The target is a ribbon-helix-helix CopG domain-containing protein from Pseudomonadota, or possibly one domain of it. Its binding site runs along two helical stretches and the loop between them, and takes in part of the C-terminal tail.

Target sequence: MPPTIATSLKLPAELKAAIDEDARKQGISSHAYMVRTLADASERARLREQFTQDALAAEQDMLATGMGHTLEDVRAYFVQMAEFRAGRAERPAPLAPRKLL

The starting design is a 79-residue helical minibinder: SASELVDSAYRKGLTKEGVKKVVKIFIQFVGEDNIELPKEILKIVREAETPREALKKIVDKMSEYLSEEELKELLKTLA

The two are predicted to dock like this:
Amino acid sequence: MPPTIATSLKLPAELKAAIDEDARKQGISSHAYMVRTLADASERARLREQFTQDALAAEQDMLATGMGHTLEDVRAYFVQMAEFRAGRAERPAPLAPRKLL
Amino acid sequence: SASELVDSAYRKGLTKEGVKKVVKIFIQFVGEDNIELPKEILKIVREAETPREALKKIVDKMSEYLSEEELKELLKTLA
């Protein structure tokens, strides 16, 4: 079990009442509910930051290298992919970026 | 609708990695007249509460450029 650190929170009365009711509905202590809720919120924040950073990195990579996708290439790829899945065409070559800038 | 397409993709197994691939493709759209699109997509990414909501707004924006069928195939391929 990972180490724990004690922390005190002073909560508005209405919030505490809502927390107690929600924990009761789920059959767990208010402590367990709060710990899980904070852990879930922290994980969501971490994943959101990572998602944002990955998007920024993709744009920066495009600007630094000049490599990207045109609408025509993307459209052509997925039209052929749809035809391939319908059994009417060969699988398209993998969608790859091109030097555009 | 964009929301229905995205929700369907998640039900069909769209993973976090699939979402990243879809967003990367859209961020890296480059054409002589498309230099604002990556900026708009990044704004959506920064402002959305979750990656799923971001993807819904991005797909809605991309419907200006791609048909519903093209968007469906893209989401299906990357799921």

All structures and effects on binding described here come from computational prediction, and none from a laboratory measurement. Each trial mutates the best design so far and is compared with it. Mutations are always in the binder.

## Trial 1: Q28M/R46W

As a result of Q28M/R46W, predicted affinity decreases. The binder's Q28, in helix 2, hydrogen-bonds to the backbone of target A58, while its R46, in helix 3, bonds through its own backbone to target R48. Methionine lacks glutamine's polar amide, which may matter, but the variant cannot be placed reliably on the target and either mutation could be responsible.

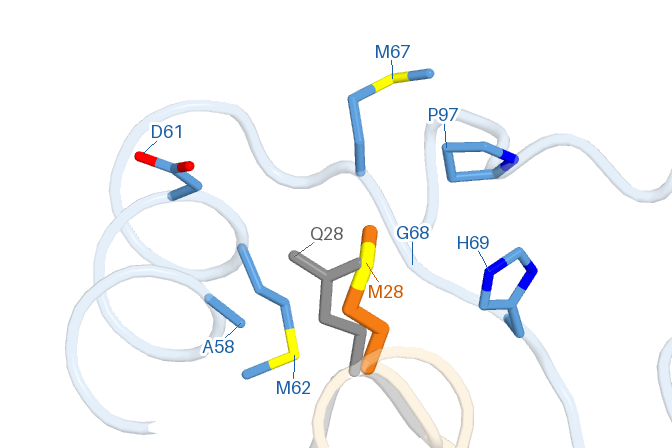
Q28M, with the old side chain in gray, the new one in orange, and target residues including A58, M62 and H69 in blue. Only one of the repeated predictions is pictured each time, with dashes for its possible hydrogen bonds; only those that persist from model to model count as bonds in the text.

## Trial 2: V45L

The predicted effect of V45L on binding is negative. In binder helix 3, V45 nestles against target F51, T52 and A55. Leucine is also hydrophobic but reaches farther, so it may crowd this spot, although the model gives no dependable arrangement to check.

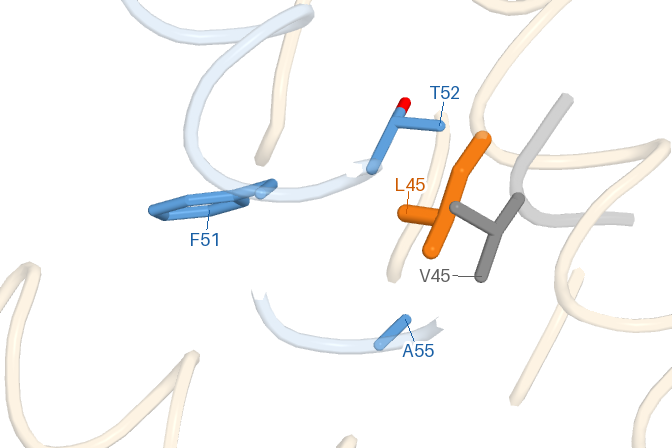
V45L beside target F51, T52 and A55.

## Trial 3: V45Y

What happens to modelled binding with V45Y is that it goes down. A large aromatic ring replaces the valine that met target F51, T52 and A55, and the binder's placement is again uncertain. Together with the leucine result, this suggests limited room here.

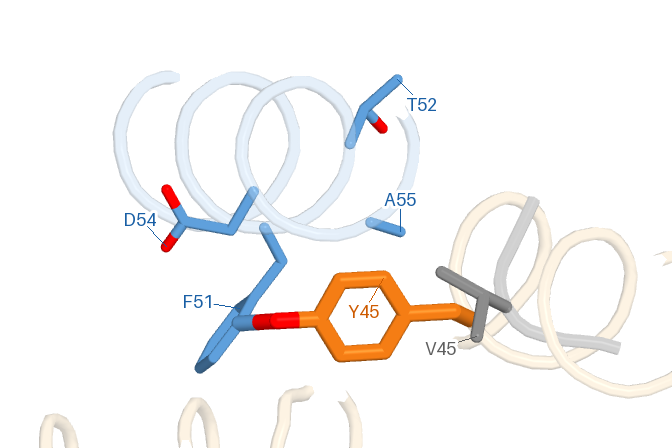
V45Y with target F51, T52, D54 and A55.

## Trial 4: L66R

Carrying L66R, the binder is expected to attach less firmly. Its L66, in the loop before helix 5, rests against target L71. No clear docking emerges for the variant, but arginine would plausibly be uncomfortable beside that leucine and the target's positively charged R75.

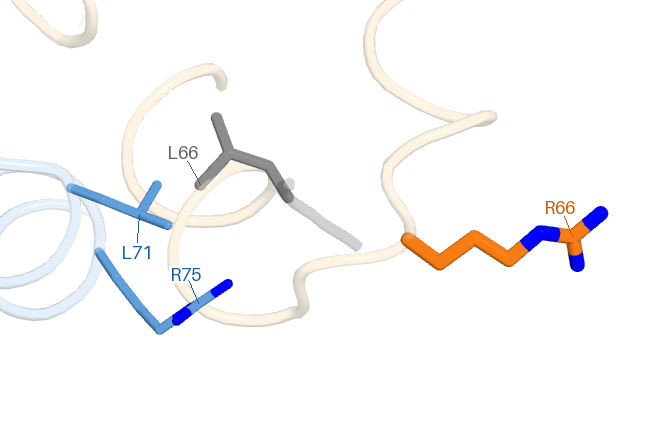
L66R laid onto the earlier design's pose, with target L71 and R75.

## Trial 5: I27F

With I27F, predicted binding goes down. The isoleucine in binder helix 2 lies against target A58 and E59. A rigid phenyl ring may be too bulky so close to the target helix, though the modelled complex is too uncertain to show it. The starting design remains the best so far.

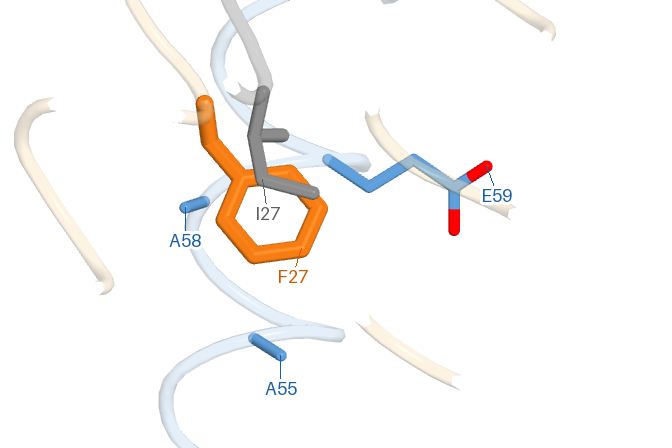
I27F near target A55, A58 and E59.

## Trial 6: F29L

As a result of F29L, computed affinity increases greatly. In the loop after binder helix 2, phenylalanine touched target L71 and V74. Leucine settles against target H69, T70 and L71, and binder L66 picks up target R75. A smaller, still hydrophobic side chain probably lets the binder's loop sit better against the target's. F29L is carried forward.

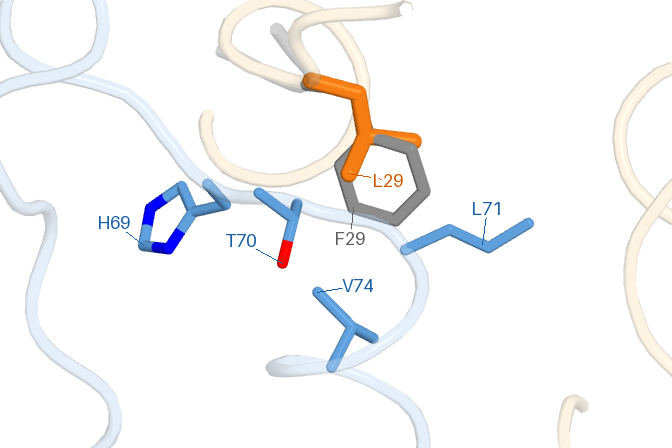
F29L among target H69, T70, L71 and V74.

## Trial 7: L29Y/V45T

The effect of L29Y/V45T on predicted binding is strongly negative. Tyrosine puts a ring where leucine met target H69, T70 and L71, while threonine brings a hydroxyl to valine's spot against target F51, T52 and A55. The ring recalls the less favored phenylalanine, but with paired mutations and no trustworthy placement, the blame cannot be divided.

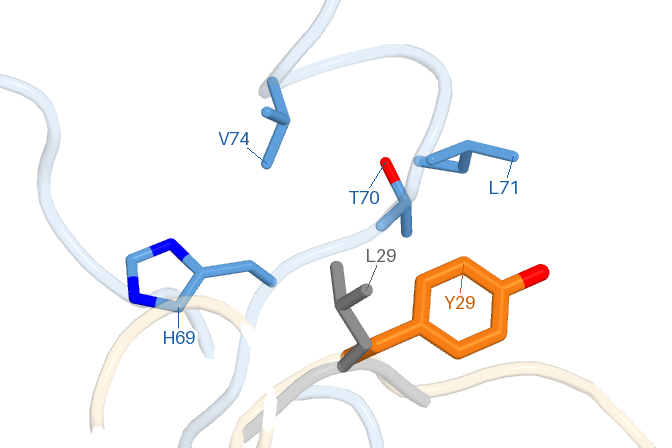
L29Y laid onto the earlier design's pose, with target H69, T70, L71 and V74.

## Trial 8: V30S

What happens with V30S is that modelled binding goes down. The binder's loop residue V30 shares a backbone hydrogen bond with target H69 and leans on L100 and L101 in the target's tail. Serine keeps no lasting contact, suggesting that the nonpolar side chain also holds the backbone in position to bond.

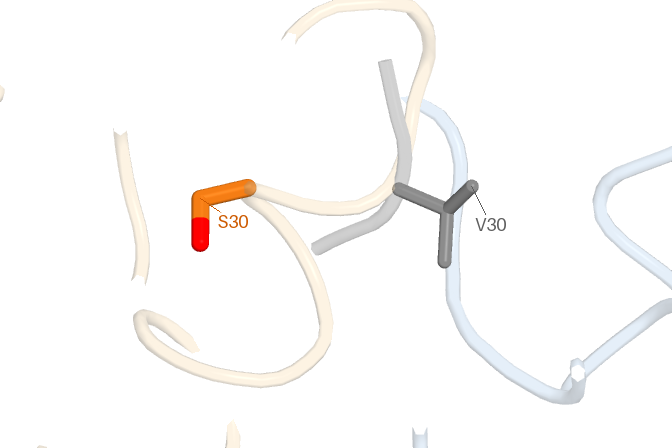
V30S, with the old binder laid onto the new pose and no target residue close enough to draw.

## Trial 9: K24M

Carrying K24M, the binder is predicted to attach less firmly. Both lysine and methionine touch target A58 from helix 2, but binder L29 loses its contact with target L71. The cost may lie in that shift, since the local contact does not explain it.

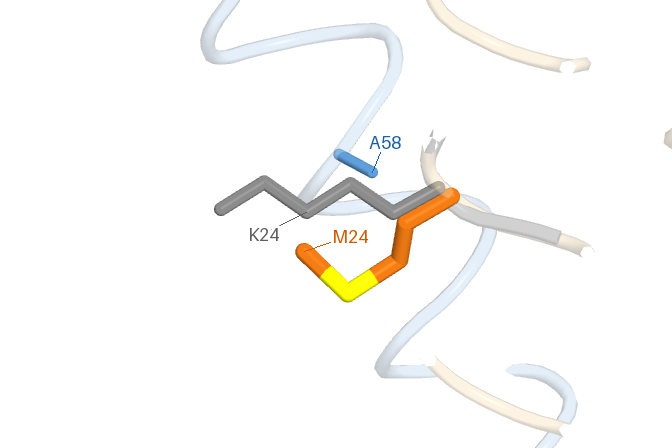
K24M next to target A58.

## Trial 10: Q28Y/L42R

With Q28Y/L42R, predicted binding goes down sharply. Tyrosine trades the hydrogen bond to target A58's backbone for one to D61. In binder helix 3, arginine forms a salt bridge with target E59 but gives up leucine's hydrophobic contact with target A55 and L56. Binder K20 also loses its salt bridge to target D54. Either mutation could account for the drop.

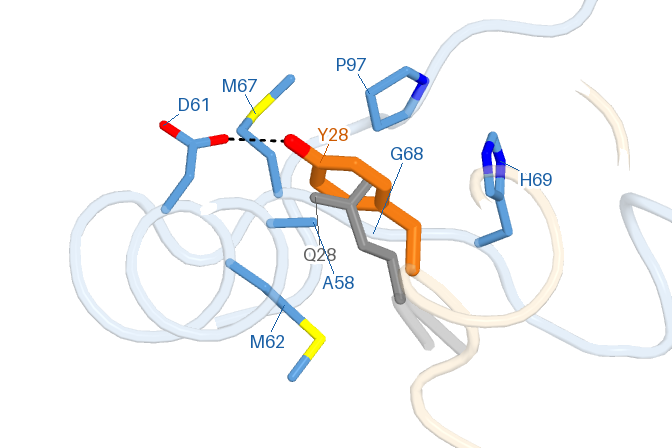
Q28Y from the double mutant, with target residues including A58, D61, M62 and H69.

## Trial 11: Q28Y

As a result of Q28Y alone, computed affinity decreases steeply. The ring spreads across target A58, M62, G68, H69 and P97 and hydrogen-bonds to D61. However, the bond to target A58's backbone is gone, and binder L66 leaves target R75. Broader contact apparently cannot replace glutamine's precise fit, and tyrosine does its damage without L42R.

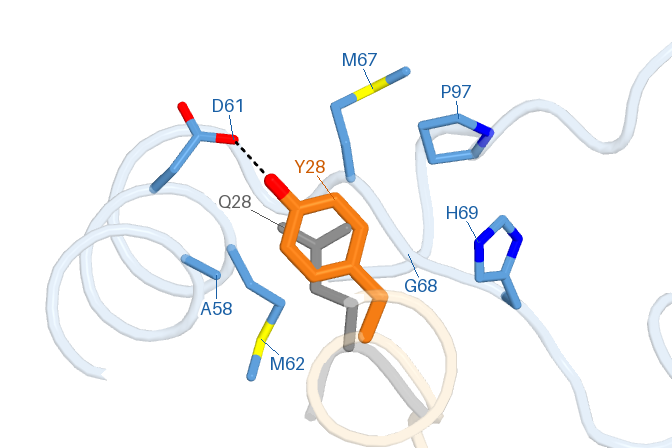
Q28Y alone, with target residues including A58, D61, M62, G68, H69 and P97.

## Trial 12: L29Q

The modelled effect of L29Q on binding is negative. Glutamine still meets target H69 and L71 and adds a hydrogen bond to L71's backbone, but no longer lies against T70. That bond may not repay the cost of pulling an amide away from water, so leucine stays.

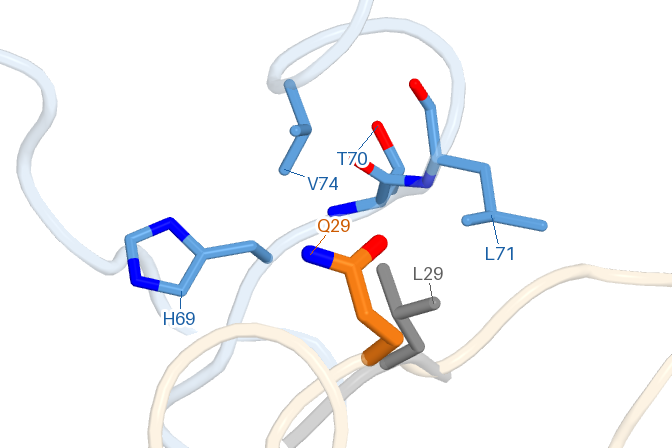
L29Q beside target H69, T70, L71 and V74.

## Trial 13: P51L

What happens to predicted binding with P51L is that it goes down. Either residue reaches target F51 from binder helix 4, but contacts shift along helix 2: binder K20 gains a hydrogen bond to target Q50, and binder K24 leaves target A58. Proline's rigidity may help set how these helices sit.

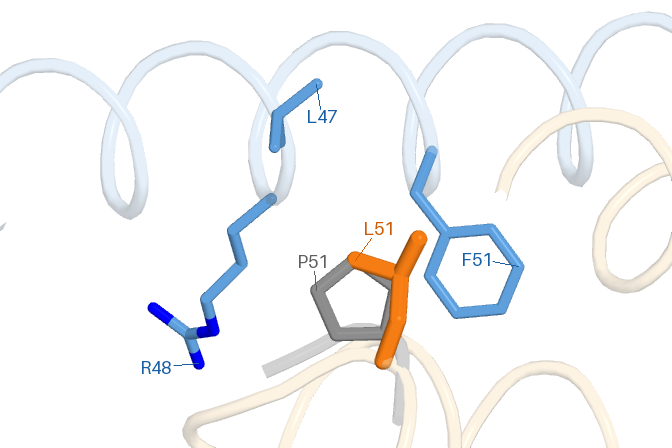
P51L with target L47, R48 and F51.

## Trial 14: A54G

Carrying A54G, the binder is expected to attach more firmly. Alanine in helix 4 pressed on target F51, which glycine only grazes, and binder Q28 gains a hydrogen bond to target D61. Removing the methyl group might let the surfaces settle together, though the local contact offers no clear explanation. A54G joins F29L in the best design so far.

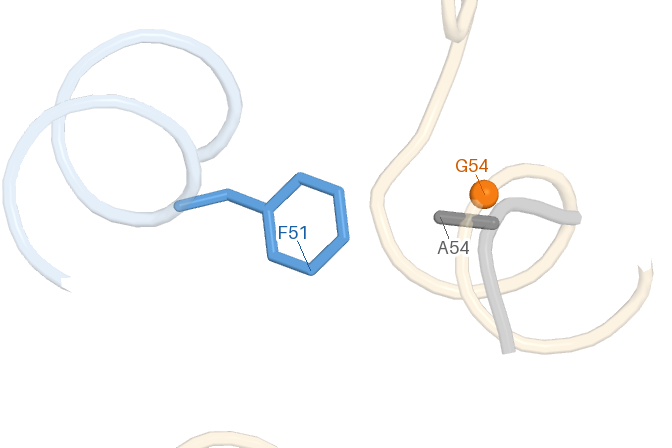
A54G beside target F51.

## Trial 15: N34W

With N34W, predicted binding stays about where it was. The asparagine, in a binder loop, had no consistent partner, whereas tryptophan reaches L101 at the target's very end. Extra contact with a potentially mobile terminus seems to add little, and the mutation is not kept.

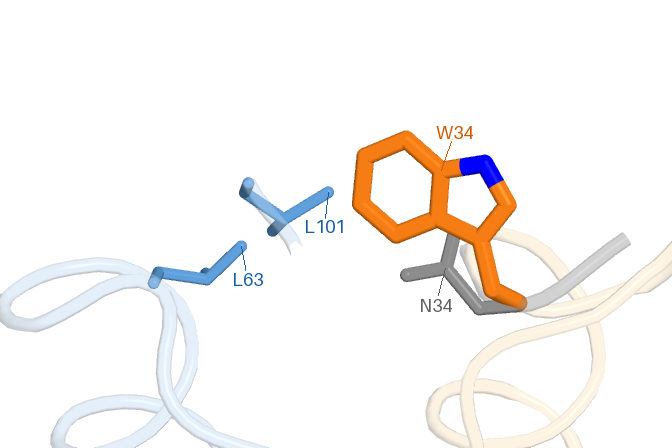
N34W near target L63 and L101.

## Trial 16: K20A/I58S

As a result of K20A/I58S, modelled affinity decreases greatly. In binder helix 2, K20 lay against the oppositely charged target D54, while binder I58, in helix 4, only brushed target F51. Alanine removes a charge, and serine might weaken the binder's own hydrophobic core. The variant has no reliable placement, and neither idea is tested separately.

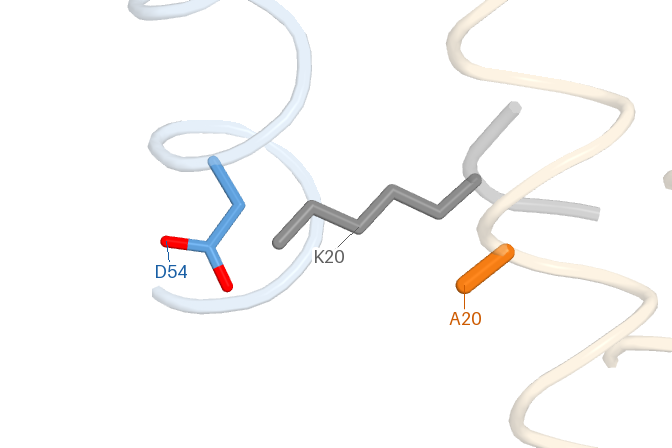
K20A with target D54.

## Trial 17: D33G/L66M

The predicted effect of D33G/L66M on binding is positive. Both sit in binder loops. Glycine skims target L100 and L101, where aspartate had no stable contact, and methionine keeps leucine's contacts with target L71 and R75. Binder L78 gains target F78, although binder I25 and L42 lose target L95 and E59, respectively. Added flexibility may improve the fit, but neither mutation can be credited alone. Both are carried forward.

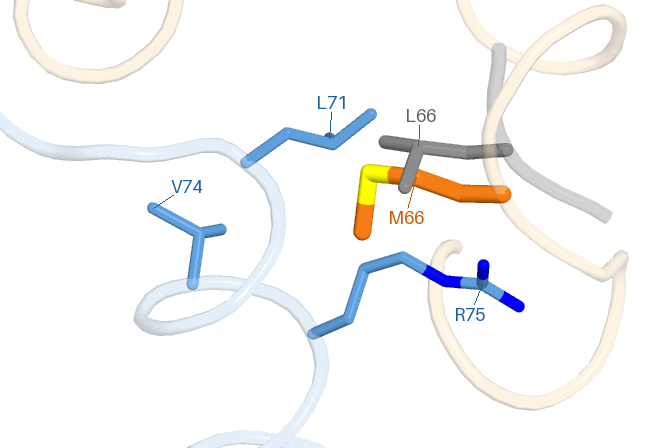
L66M among target L71, V74 and R75.

## Trial 18: E49Q

What happens with E49Q is that computed binding stays roughly level. Both side chains make only glancing contact with target R48 from a binder loop, so the negative charge probably contributes little. Glutamate is retained.

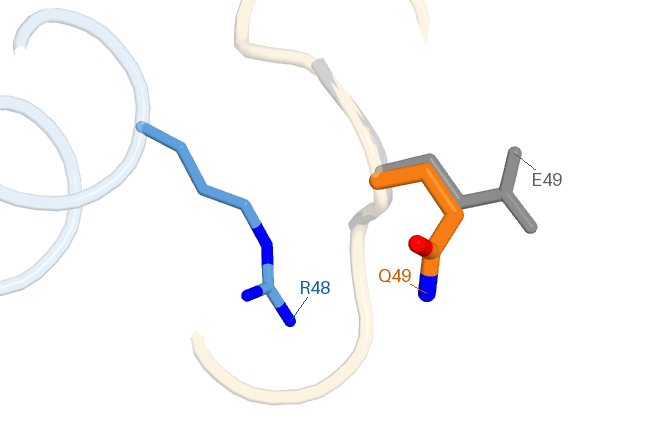
E49Q near target R48.

## Trial 19: L42I/S67G

Carrying L42I/S67G, the binder is predicted to attach about as firmly as before. Isoleucine preserves the hydrophobic contact with target A55 and L56 and also reaches E59, while binder loop position 67 stays at the fringe of target R75. Contacts elsewhere are both gained and lost, perhaps cancelling out. Neither mutation is kept.

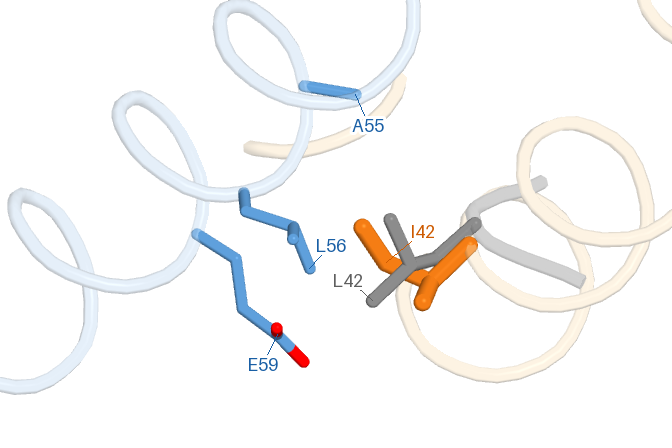
L42I with target A55, L56 and E59.

## The resulting design

The best design overall carries F29L/D33G/A54G/L66M. It is predicted to bind far better than the start, and its interface is modelled with confidence.

Final sequence: SASELVDSAYRKGLTKEGVKKVVKIFIQLVGEGNIELPKEILKIVREAETPREGLKKIVDKMSEYMSEEELKELLKTLA

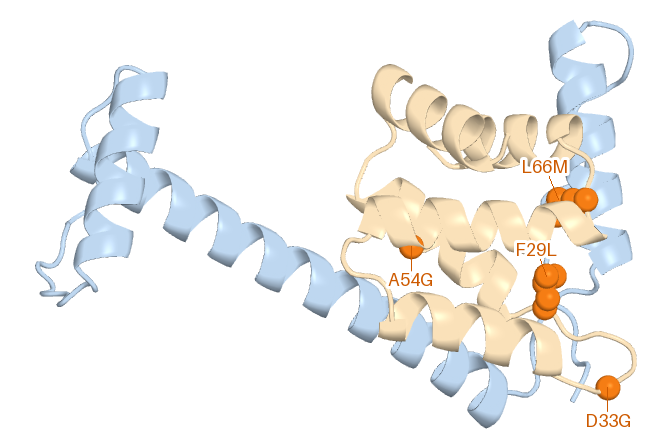
The whole final complex, with the target in pale blue, the binder in pale orange, and side chains that differ from the start as orange spheres.

## What this target wants

The predictions favor a close fit between binder positions 28 to 30 and the target loop around H69. That means glutamine at 28 to hydrogen-bond with target D61 and the backbone of A58, leucine at 29 against target H69, L71 and V74, and valine at 30 against target M62, L100 and L101.

Along the target helix from F51 to E59, they favor modestly sized, mostly nonpolar binder residues: I27, V45, P51, G54, and leucine or perhaps isoleucine at 42. Binder K24 is preferred over methionine, and K20 faces target D54, though its role is not isolated.

On the target's other helix, binder position 66 suits a hydrophobic chain beside target L71. Binder L74, T77 and L78 cover target F78, while binder E70 and E73 form salt bridges with target R75 and R85, although no trial varies these helix 5 positions.

The predictions argue against aromatic rings at binder positions 27, 28 and 29, larger side chains at 45, polar replacements at 29 and 30, and arginine at 66. A new hydrogen bond or a wider contact is no guarantee of better predicted binding when it displaces a side chain that already fits.